# A nanobody against an EF hand repeat-containing protein from Pseudanabaena

Target, the EF hand repeat-containing protein: MGLESADKGVLMAEFKELDKDGSGYLSRDELKYALTRLYENIDLKLTDADIQSLLNQADKNKDGKIQIEEFMTLI

Starting nanobody, numbered sequentially along the chain: QVQLVESGGGLVQAGDSLRLSCAASGRTSSILKMGWFRQAPGKERERVASILWTGGSTDYADSVKGRFTISRDNAKRTLYLQMNTLKPEDTAVYYCAAARYTATLYWGQGTQVTVSS

A model of the two together, with the target as the first chain:
Amino acid sequence: MGLESADKGVLMAEFKELDKDGSGYLSRDELKYALTRLYENIDLKLTDADIQSLLNQADKNKDGKIQIEEFMTLI
Amino acid sequence: QVQLVESGGGLVQAGDSLRLSCAASGRTSSILKMGWFRQAPGKERERVASILWTGGSTDYADSVKGRFTISRDNAKRTLYLQMNTLKPEDTAVYYCAAARYTATLYWGQGTQVTVSS
């Protein structure tokens, strides 16, 4: 049962698609877009406050760049 | 998969308090957000309160603000809803819901809350 690992793989692929230059980083706007899109059609929606909290947790050094692999460790 | 089991419902009088619990088990490490929904007979299910599992951001329906408090215990993987100053219109089946980072949504079986006047 590798479903949790497969779920993370799907999410990783979506983030890598947004990482157009292959840097391994997302901007805060890119992560916000991805999270908003993922949750737009489910009843348990992410609020603006939720998204800001997640961005702040993911942007640990406050440089506006979220390292994709570091964000994946939060989950 | 994730399993959610609600408890703490019952029959109370208007003005009373109840505390609902939702125990999460299974593959809970990727839960991003949890919440409580309710459905009264003949009505559509509505959001009551939600909490971002990391960071603790909370959100409430207008009808319960100031009366209900959502909280969590990460070590026990348990979500709570403290319901104070209950009213007959709070009568409903209350459901726990959890969303993973992939936006997969899981529901519990529900627990009945009945508030008599």
């Amino acid at each position: 049962m590798g479903l949790e690992s497969a779920d993370k793989g799907v999410l990783m692929a979506e983030f890598k698609e947004l990482d157009k230059d292959g840097s391994g980083y997302l901007s805060r706007d890119e992560l916000k877009y991805a999270l908003t899109r993922l949750y737009e059609n489910i009843d348990l929606k992410l609020t603006d406050a939720d998204i800001q909290s997640l961005l702040n947790q993911a942007d640990k050094n406050k440089d506006g760049k979220i390292q994709i692999e570091e964000f994946m460790t939060l989950i | 998969q994730v399993q959610l089991v609600e408890s703490g419902g019952g029959l109370v009088q208007a003005g009373d308090s109840l505390r609902l619990s939702c125990a999460a088990s299974g593959r809970t490490s990727s839960i991003l957000k949890m919440g409580w929904f309710r459905q009264a007979p003949g009505k559509e299910r509505e959001r009551v309160a939600s909490i971002l599992w990391t960071g603790g951001s909370t959100d409430y329906a207008d009808s319960v603000k100031g009366r209900f408090t959502i909280s969590r215990d990460n070590a026990k993987r348990t979500l709570y809803l403290q319901m104070n100053t209950l009213k007959p219109e709070d009568t409903a089946v209350y459901y726990c819901a959890a969303a993973r980072y992939t936006a997969t949504l899981y529901w519990g079986q529900g627990t009945q809350v009945t508030v008599s006047s």

All structures and outcomes described here come from computational prediction, and none has been measured.

## The CDR loops and the target's acidic residues

The first design is S29D + S57P. In the starting binder, our incumbent, S29 in CDR1 hydrogen-bonds to target E4, while S57 in CDR2 packs and hydrogen-bonds against target D50. The predicted consequence is that binding holds. D29 puts a negative charge beside E4, but binder R100 gains a salt bridge to that glutamate, and P57 rests on target A49 and S53. Gains and losses may cancel, and neither swap is kept.

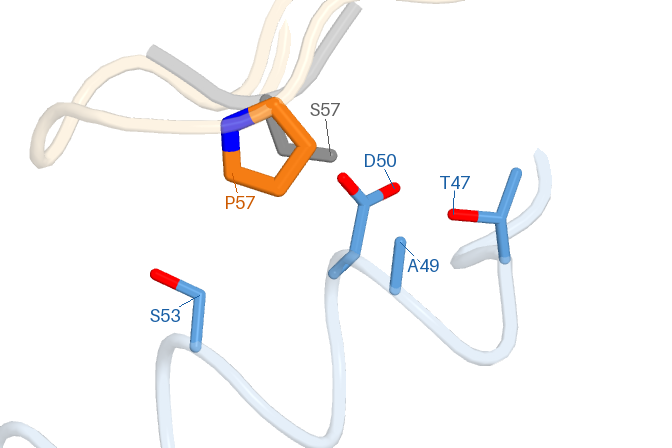
S57P near target T47, A49, D50 and S53, with the old side chain gray, the new one orange and target residues blue. Here and below, any dashes link polar atoms that lie close in one sampled model; the text follows the consensus of the predictions, so the two can differ.

R100L changes a CDR3 arginine that forms a salt bridge with target D7 and a backbone hydrogen bond to target Y39. The modelled association is on par with the incumbent's. The backbone bond survives, and binder A99 gains target L44 while binder R27 leaves E4. The salt bridge seems dispensable here, but R100 stays.

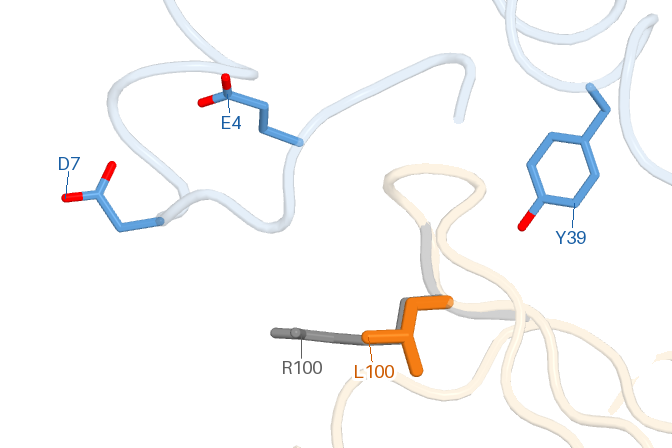
R100L with target E4, D7 and Y39.

K33F + R100Q changes that arginine along with K33 in CDR1, which packs on target L44, hydrogen-bonds to the K45 backbone and pairs with D50. This variant is expected to bind far more weakly, and has no reliable docked structure. Since position 100 tolerates leucine, suspicion falls on phenylalanine, which cannot make the lysine's polar contacts, though the swaps are not separated.

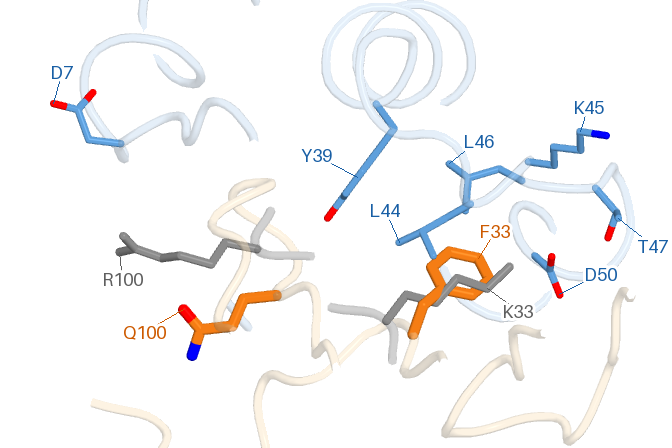
K33F + R100Q with target D7, Y39, L44 through T47, and D50.

S57I replaces the serine that hydrogen-bonds to target D50. Predicted binding is about unchanged. Like proline, isoleucine lies against target A49 and S53, apparently an even trade of a polar contact for packing. The incumbent stands.

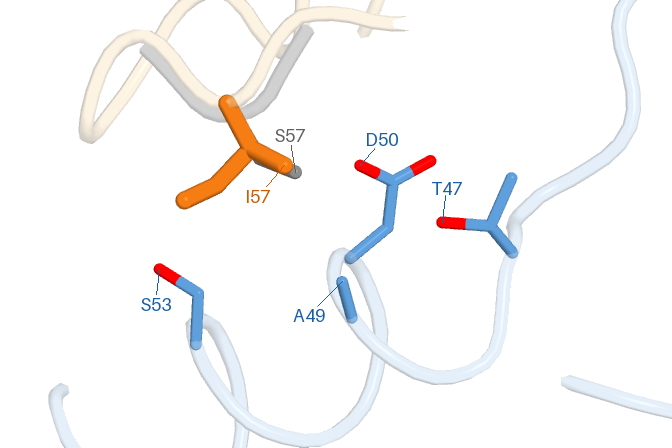
S57I with target T47, A49, D50 and S53.

R27G + K33F removes the CDR1 arginine lying against target E4 and the lysine bridging to target D50. The computed association is strongly disfavored relative to the incumbent, with no trustworthy binding mode. K33F has now fared poorly with different partners, which strengthens the inference that the lysine matters.

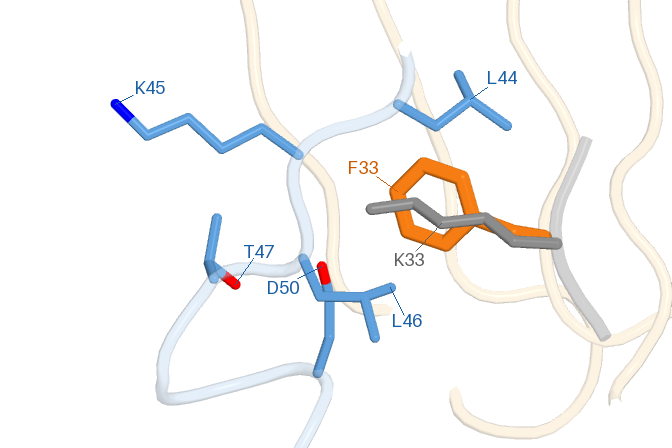
K33F with target L44, K45, L46, T47 and D50.

R27N + S30R moves an arginine along CDR1, where R27 packs against target E4 and S30 only grazes it. The variant is expected to bind about as well as the incumbent and is not adopted. N27 has no lasting contact, and R30 reaches target I75 but sits near the like charge of K8. Binder D59 also approaches target D50. The new packing may merely offset these repulsions.

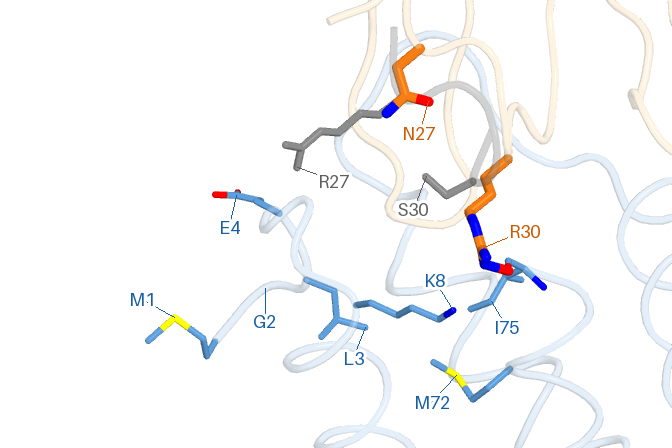
S30R + R27N with target M1 through E4, K8, M72 and I75.

S29H + L52R alters the serine bonded to target E4 and a CDR2 leucine packed against target D50 and L54. Binding is predicted to worsen sharply, and the complex cannot be placed with confidence. Arginine might seem a good match for D50, but a long, charged side chain probably fits poorly against L54. Histidine could share the blame.

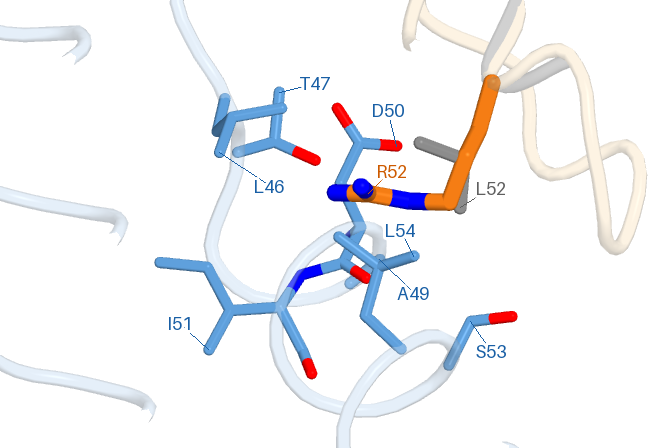
L52R, laid onto the incumbent's pose, with target L46, T47, A49, D50, I51, S53 and L54.

## The hydrophobic surface around target Y39

A99L + Y101W enlarges two CDR3 residues: A99 touches target Y39, and Y101 lies on target L11 and I75. The modelled association is favored, making this the new incumbent. L99 spans target Y39, I42 and L44, while W101 packs against L54, F71 and I75. The backbone hydrogen bond to Y39 passes from binder R100 to W101. Fuller coverage of a nonpolar surface is the likely reason, with the credit belonging to the pair.

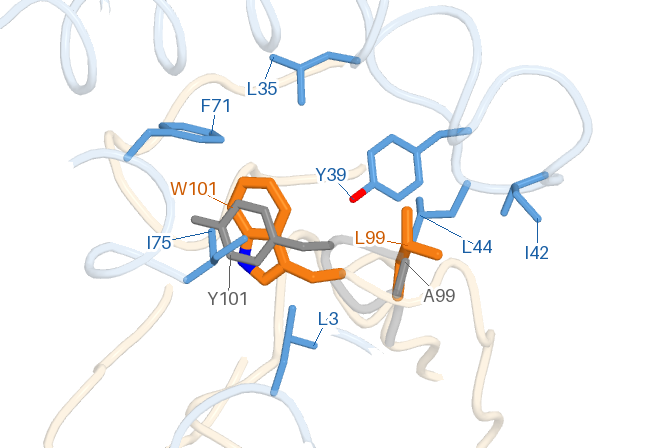
Y101W + A99L with target L3, L35, Y39, I42, L44, F71 and I75.

K33A + W101Y trims the lysine that contacts target L44, K45 and D50, and reverts the tryptophan lying on L54, F71 and I75. Far weaker binding is expected, and no dependable complex emerges. Tyrosine supported a defined interface at the start, so losing the lysine is the likelier cause. Alanine adds no bulk, suggesting that the lysine's own contacts are needed.

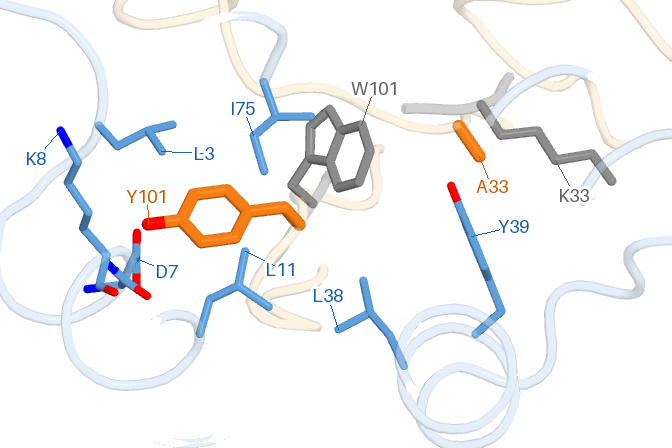
W101Y + K33A with target L3, D7, K8, L11, L38, Y39 and I75.

S57I is tried on the new incumbent, whose S57 still bonds to target D50. Predicted binding holds. Isoleucine again settles on target A49 and S53, evidently repaying only what it removes, and serine stays.

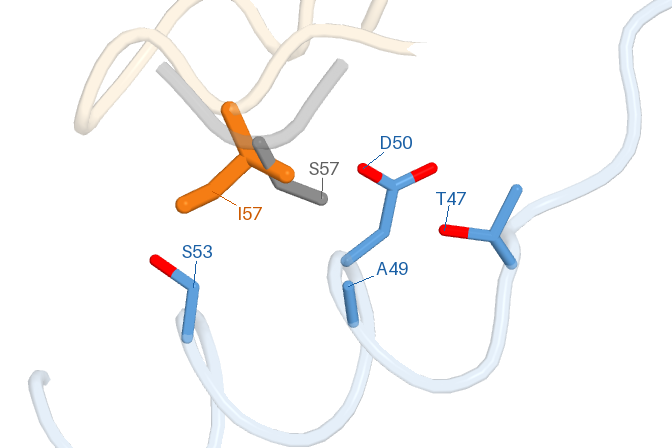
S57I beside target T47, A49, D50 and S53.

W101Y + A103P changes the tryptophan on target L54, F71 and I75, and a CDR3 alanine on target Y39. The computed association is disfavored relative to the incumbent. Y101 keeps the backbone bond to Y39 and contacts target D7, K8, L11 and I75, but no longer L54 or F71. P103 touches Y39 and I42. The smaller ring may fill the site less well, or proline may constrain the loop unhelpfully.

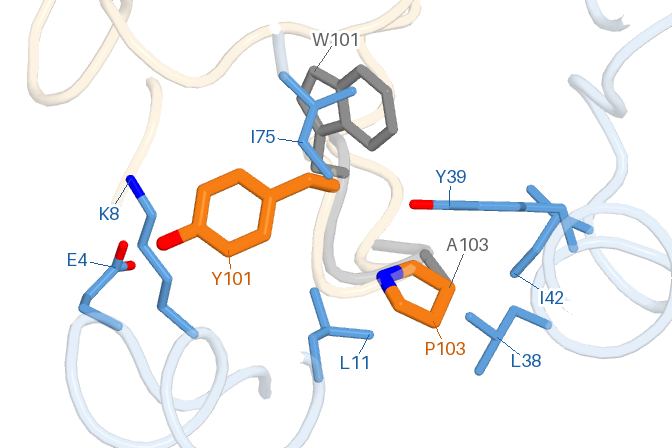
W101Y + A103P with target E4, K8, L11, L38, Y39, I42 and I75.

L32A + T102S shrinks L32 in CDR1, which packs on target Y39, L46 and L54, and T102 in CDR3, which rests on target D7. The variant is predicted to bind more strongly, and it becomes the incumbent. A32 makes no steady contact, while S102 adds a hydrogen bond between its backbone and that of D7. Binder S30 bonds to D7, K33 gains target L46, and T54 gains L54; binder D59 leaves T47, and W101 leaves L54 and F71. The smaller residues may let the loops reseat, though neither is tested alone.

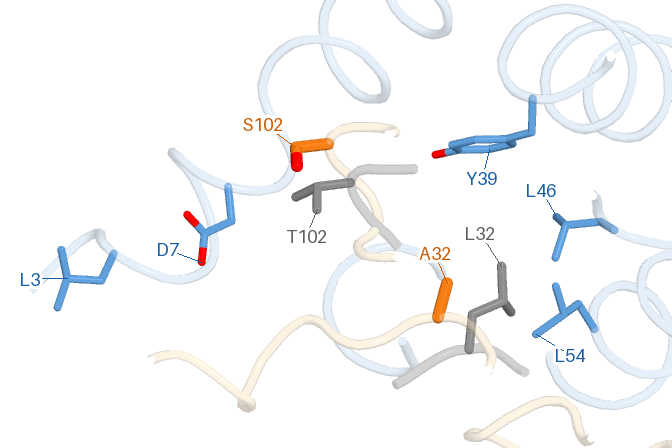
T102S + L32A with target L3, D7, Y39, L46 and L54.

R27N + W101V changes an arginine now paired with target D7 and a tryptophan now lying among target K8, L11, Y39, L46 and I75. The prediction is a large loss of binding, with no credible docking. Valine probably cannot fill the ring's space. R27N was tolerated earlier, but it now removes a salt bridge and may contribute.

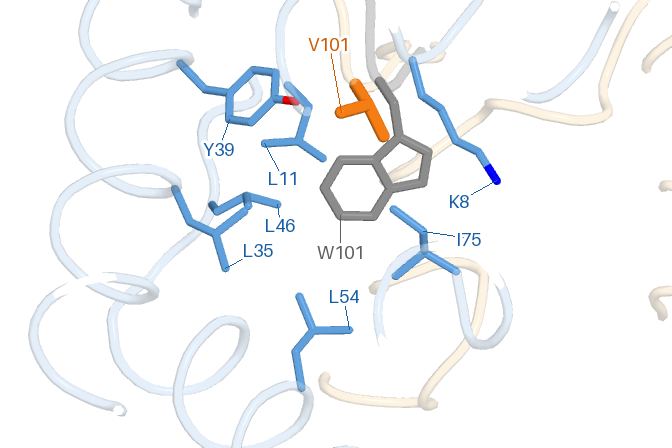
W101V, laid onto the incumbent's pose, with target K8, L11, L35, Y39, L46, L54 and I75.

## The target's N-terminus and the stretch from I42 to L54

S57I is applied to this incumbent, again replacing the serine on target D50. The modelled association is favored, and the swap is carried forward. I57 packs on target A49 and S53 as before, so local contacts do not explain the different result. Elsewhere, binder S29 and S30 bond to the backbones of target G2 and E4, and W101 trades target K8 for L3, while S102 loses its bond to the D7 backbone. The benefit seems to depend on how the rest of the binder sits.

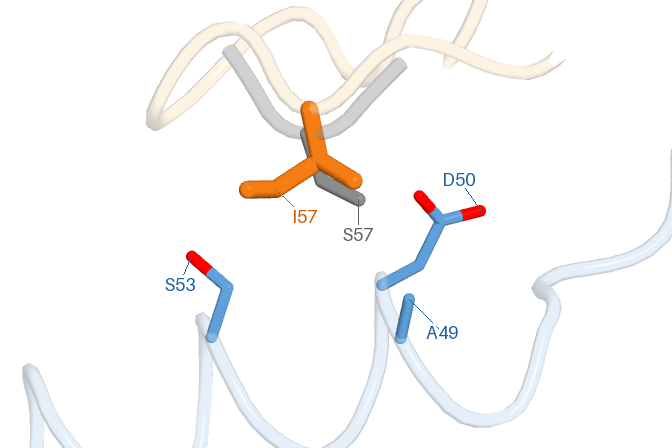
S57I against target A49, D50 and S53.

L105K replaces a CDR3 leucine packed against target I42 and L44. This variant is expected to bind more weakly than the incumbent. K105 forms a salt bridge with target D43 but gives up the packing. A charge pair that is probably exposed to water seems a poor substitute for covering those hydrophobic side chains.

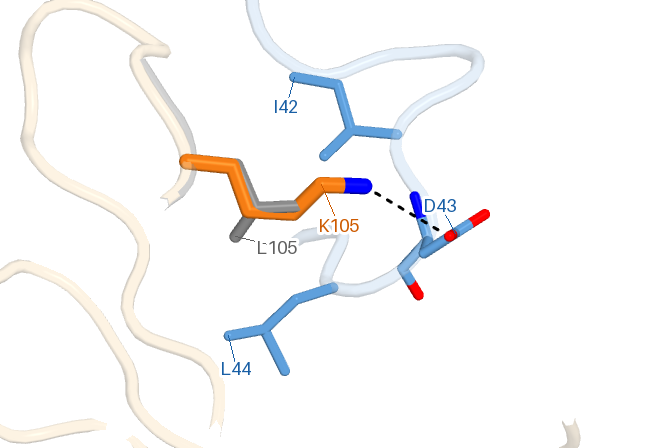
L105K with target I42, D43 and L44.

S29G + A98T removes the serine that bonds to target E4 and the G2 backbone, and enlarges a CDR3 alanine that just brushes target L44. Predicted binding worsens. G29 hardly reaches E4, and T98 gains nothing on L44. Binder S30 loses its bond to the E4 backbone, W101 its backbone bond to D7, and K33 its packing on L46. A looser hold on the target's N-terminus is a plausible cause, though threonine may play a part.

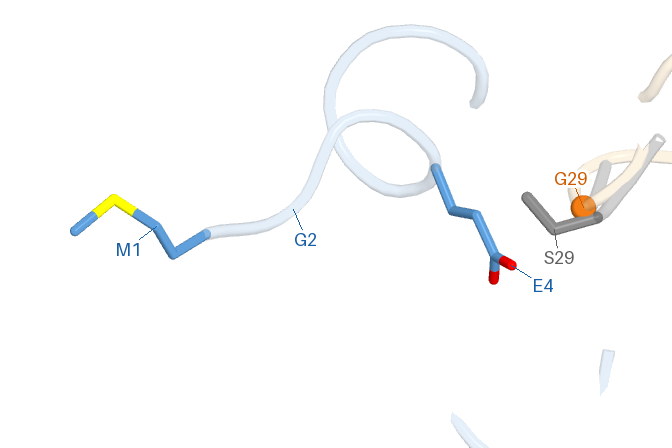
S29G with target M1, G2 and E4.

L52Q + A103P changes the leucine on target D50 and L54 and the alanine on target Y39. The computed association is strongly disfavored. Q52 only skims D50 and S53, while P103 stays on Y39. Binder K33 gains packing on D50 and L99 on L46, but S29 and S30 lose hydrogen bonds to target G2, E4 and D7. As with arginine, a polar residue at 52 may fail to cover L54, although proline has also appeared in a design predicted to be weaker.

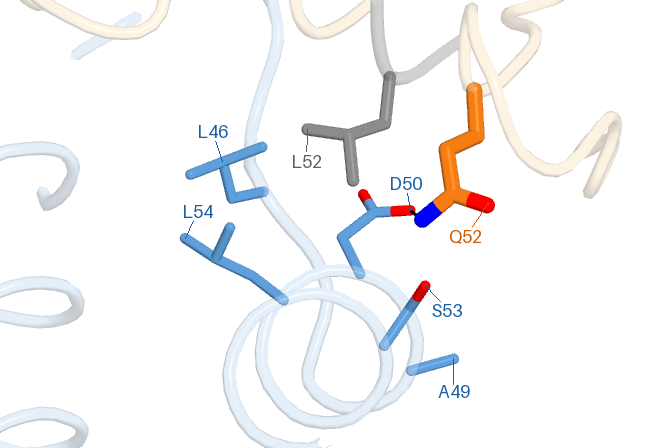
L52Q with target L46, A49, D50, S53 and L54.

R27K + S50E alters the arginine now packed and salt-bridged against target E4, and a CDR2 serine at the edge of target L44. The variant is expected to bind far more weakly. K27 pairs with target D7 instead, and S102 regains its bond to the D7 backbone, but binder S29 and S30 lose their bonds to G2 and E4. E50 presses on L44. Both the disrupted N-terminal contacts and a carboxylate against a leucine could be costly.

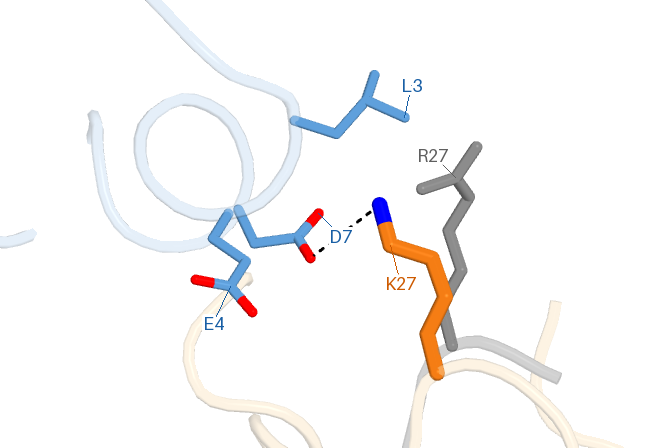
R27K with target L3, E4 and D7.

## The whole interface

The best design carries L32A + S57I + A99L + Y101W + T102S. It is predicted to bind far better than the starting nanobody, with a confidently modelled interface.

Final sequence: QVQLVESGGGLVQAGDSLRLSCAASGRTSSIAKMGWFRQAPGKERERVASILWTGGITDYADSVKGRFTISRDNAKRTLYLQMNTLKPEDTAVYYCAALRWSATLYWGQGTQVTVSS

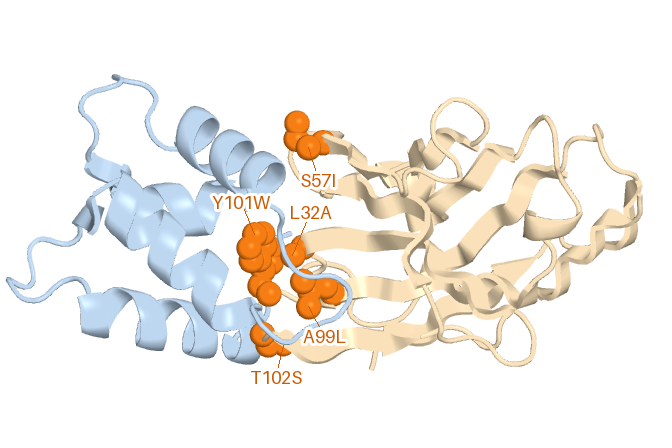
The final complex, with the target pale blue, the binder pale orange and the side chains that differ from the start as orange spheres.

The predictions favor broad hydrophobic coverage from CDR3. A large aromatic at binder position 101, tryptophan in the best design, lies among target L3, L11, Y39, L46 and I75. Leucines at 99 and 105 cover target I42 and L44, with framework F37 alongside and A103 against Y39. On the target helix bearing D50, the preferred binder residues are leucine at 52 and, in the final setting, isoleucine at 57.

The favored polar contacts are specific. Binder K33 lies along target L44 and L46 while bonding to the K45 backbone and D50, and every design without it is predicted to fare far worse. Binder R27, S29, S30 and S102 engage the acidic N-terminal stretch through G2, E4 and D7, whereas the R100 salt bridge looks optional. Small residues at 32 and 102 are favored together.

The predictions argue against trading the packing of L105 for a salt bridge. With less certainty, because these swaps come in pairs, they also discourage a polar residue at binder position 52, a small one at 101, proline at 103, glycine at 29, and R27K combined with glutamate at 50.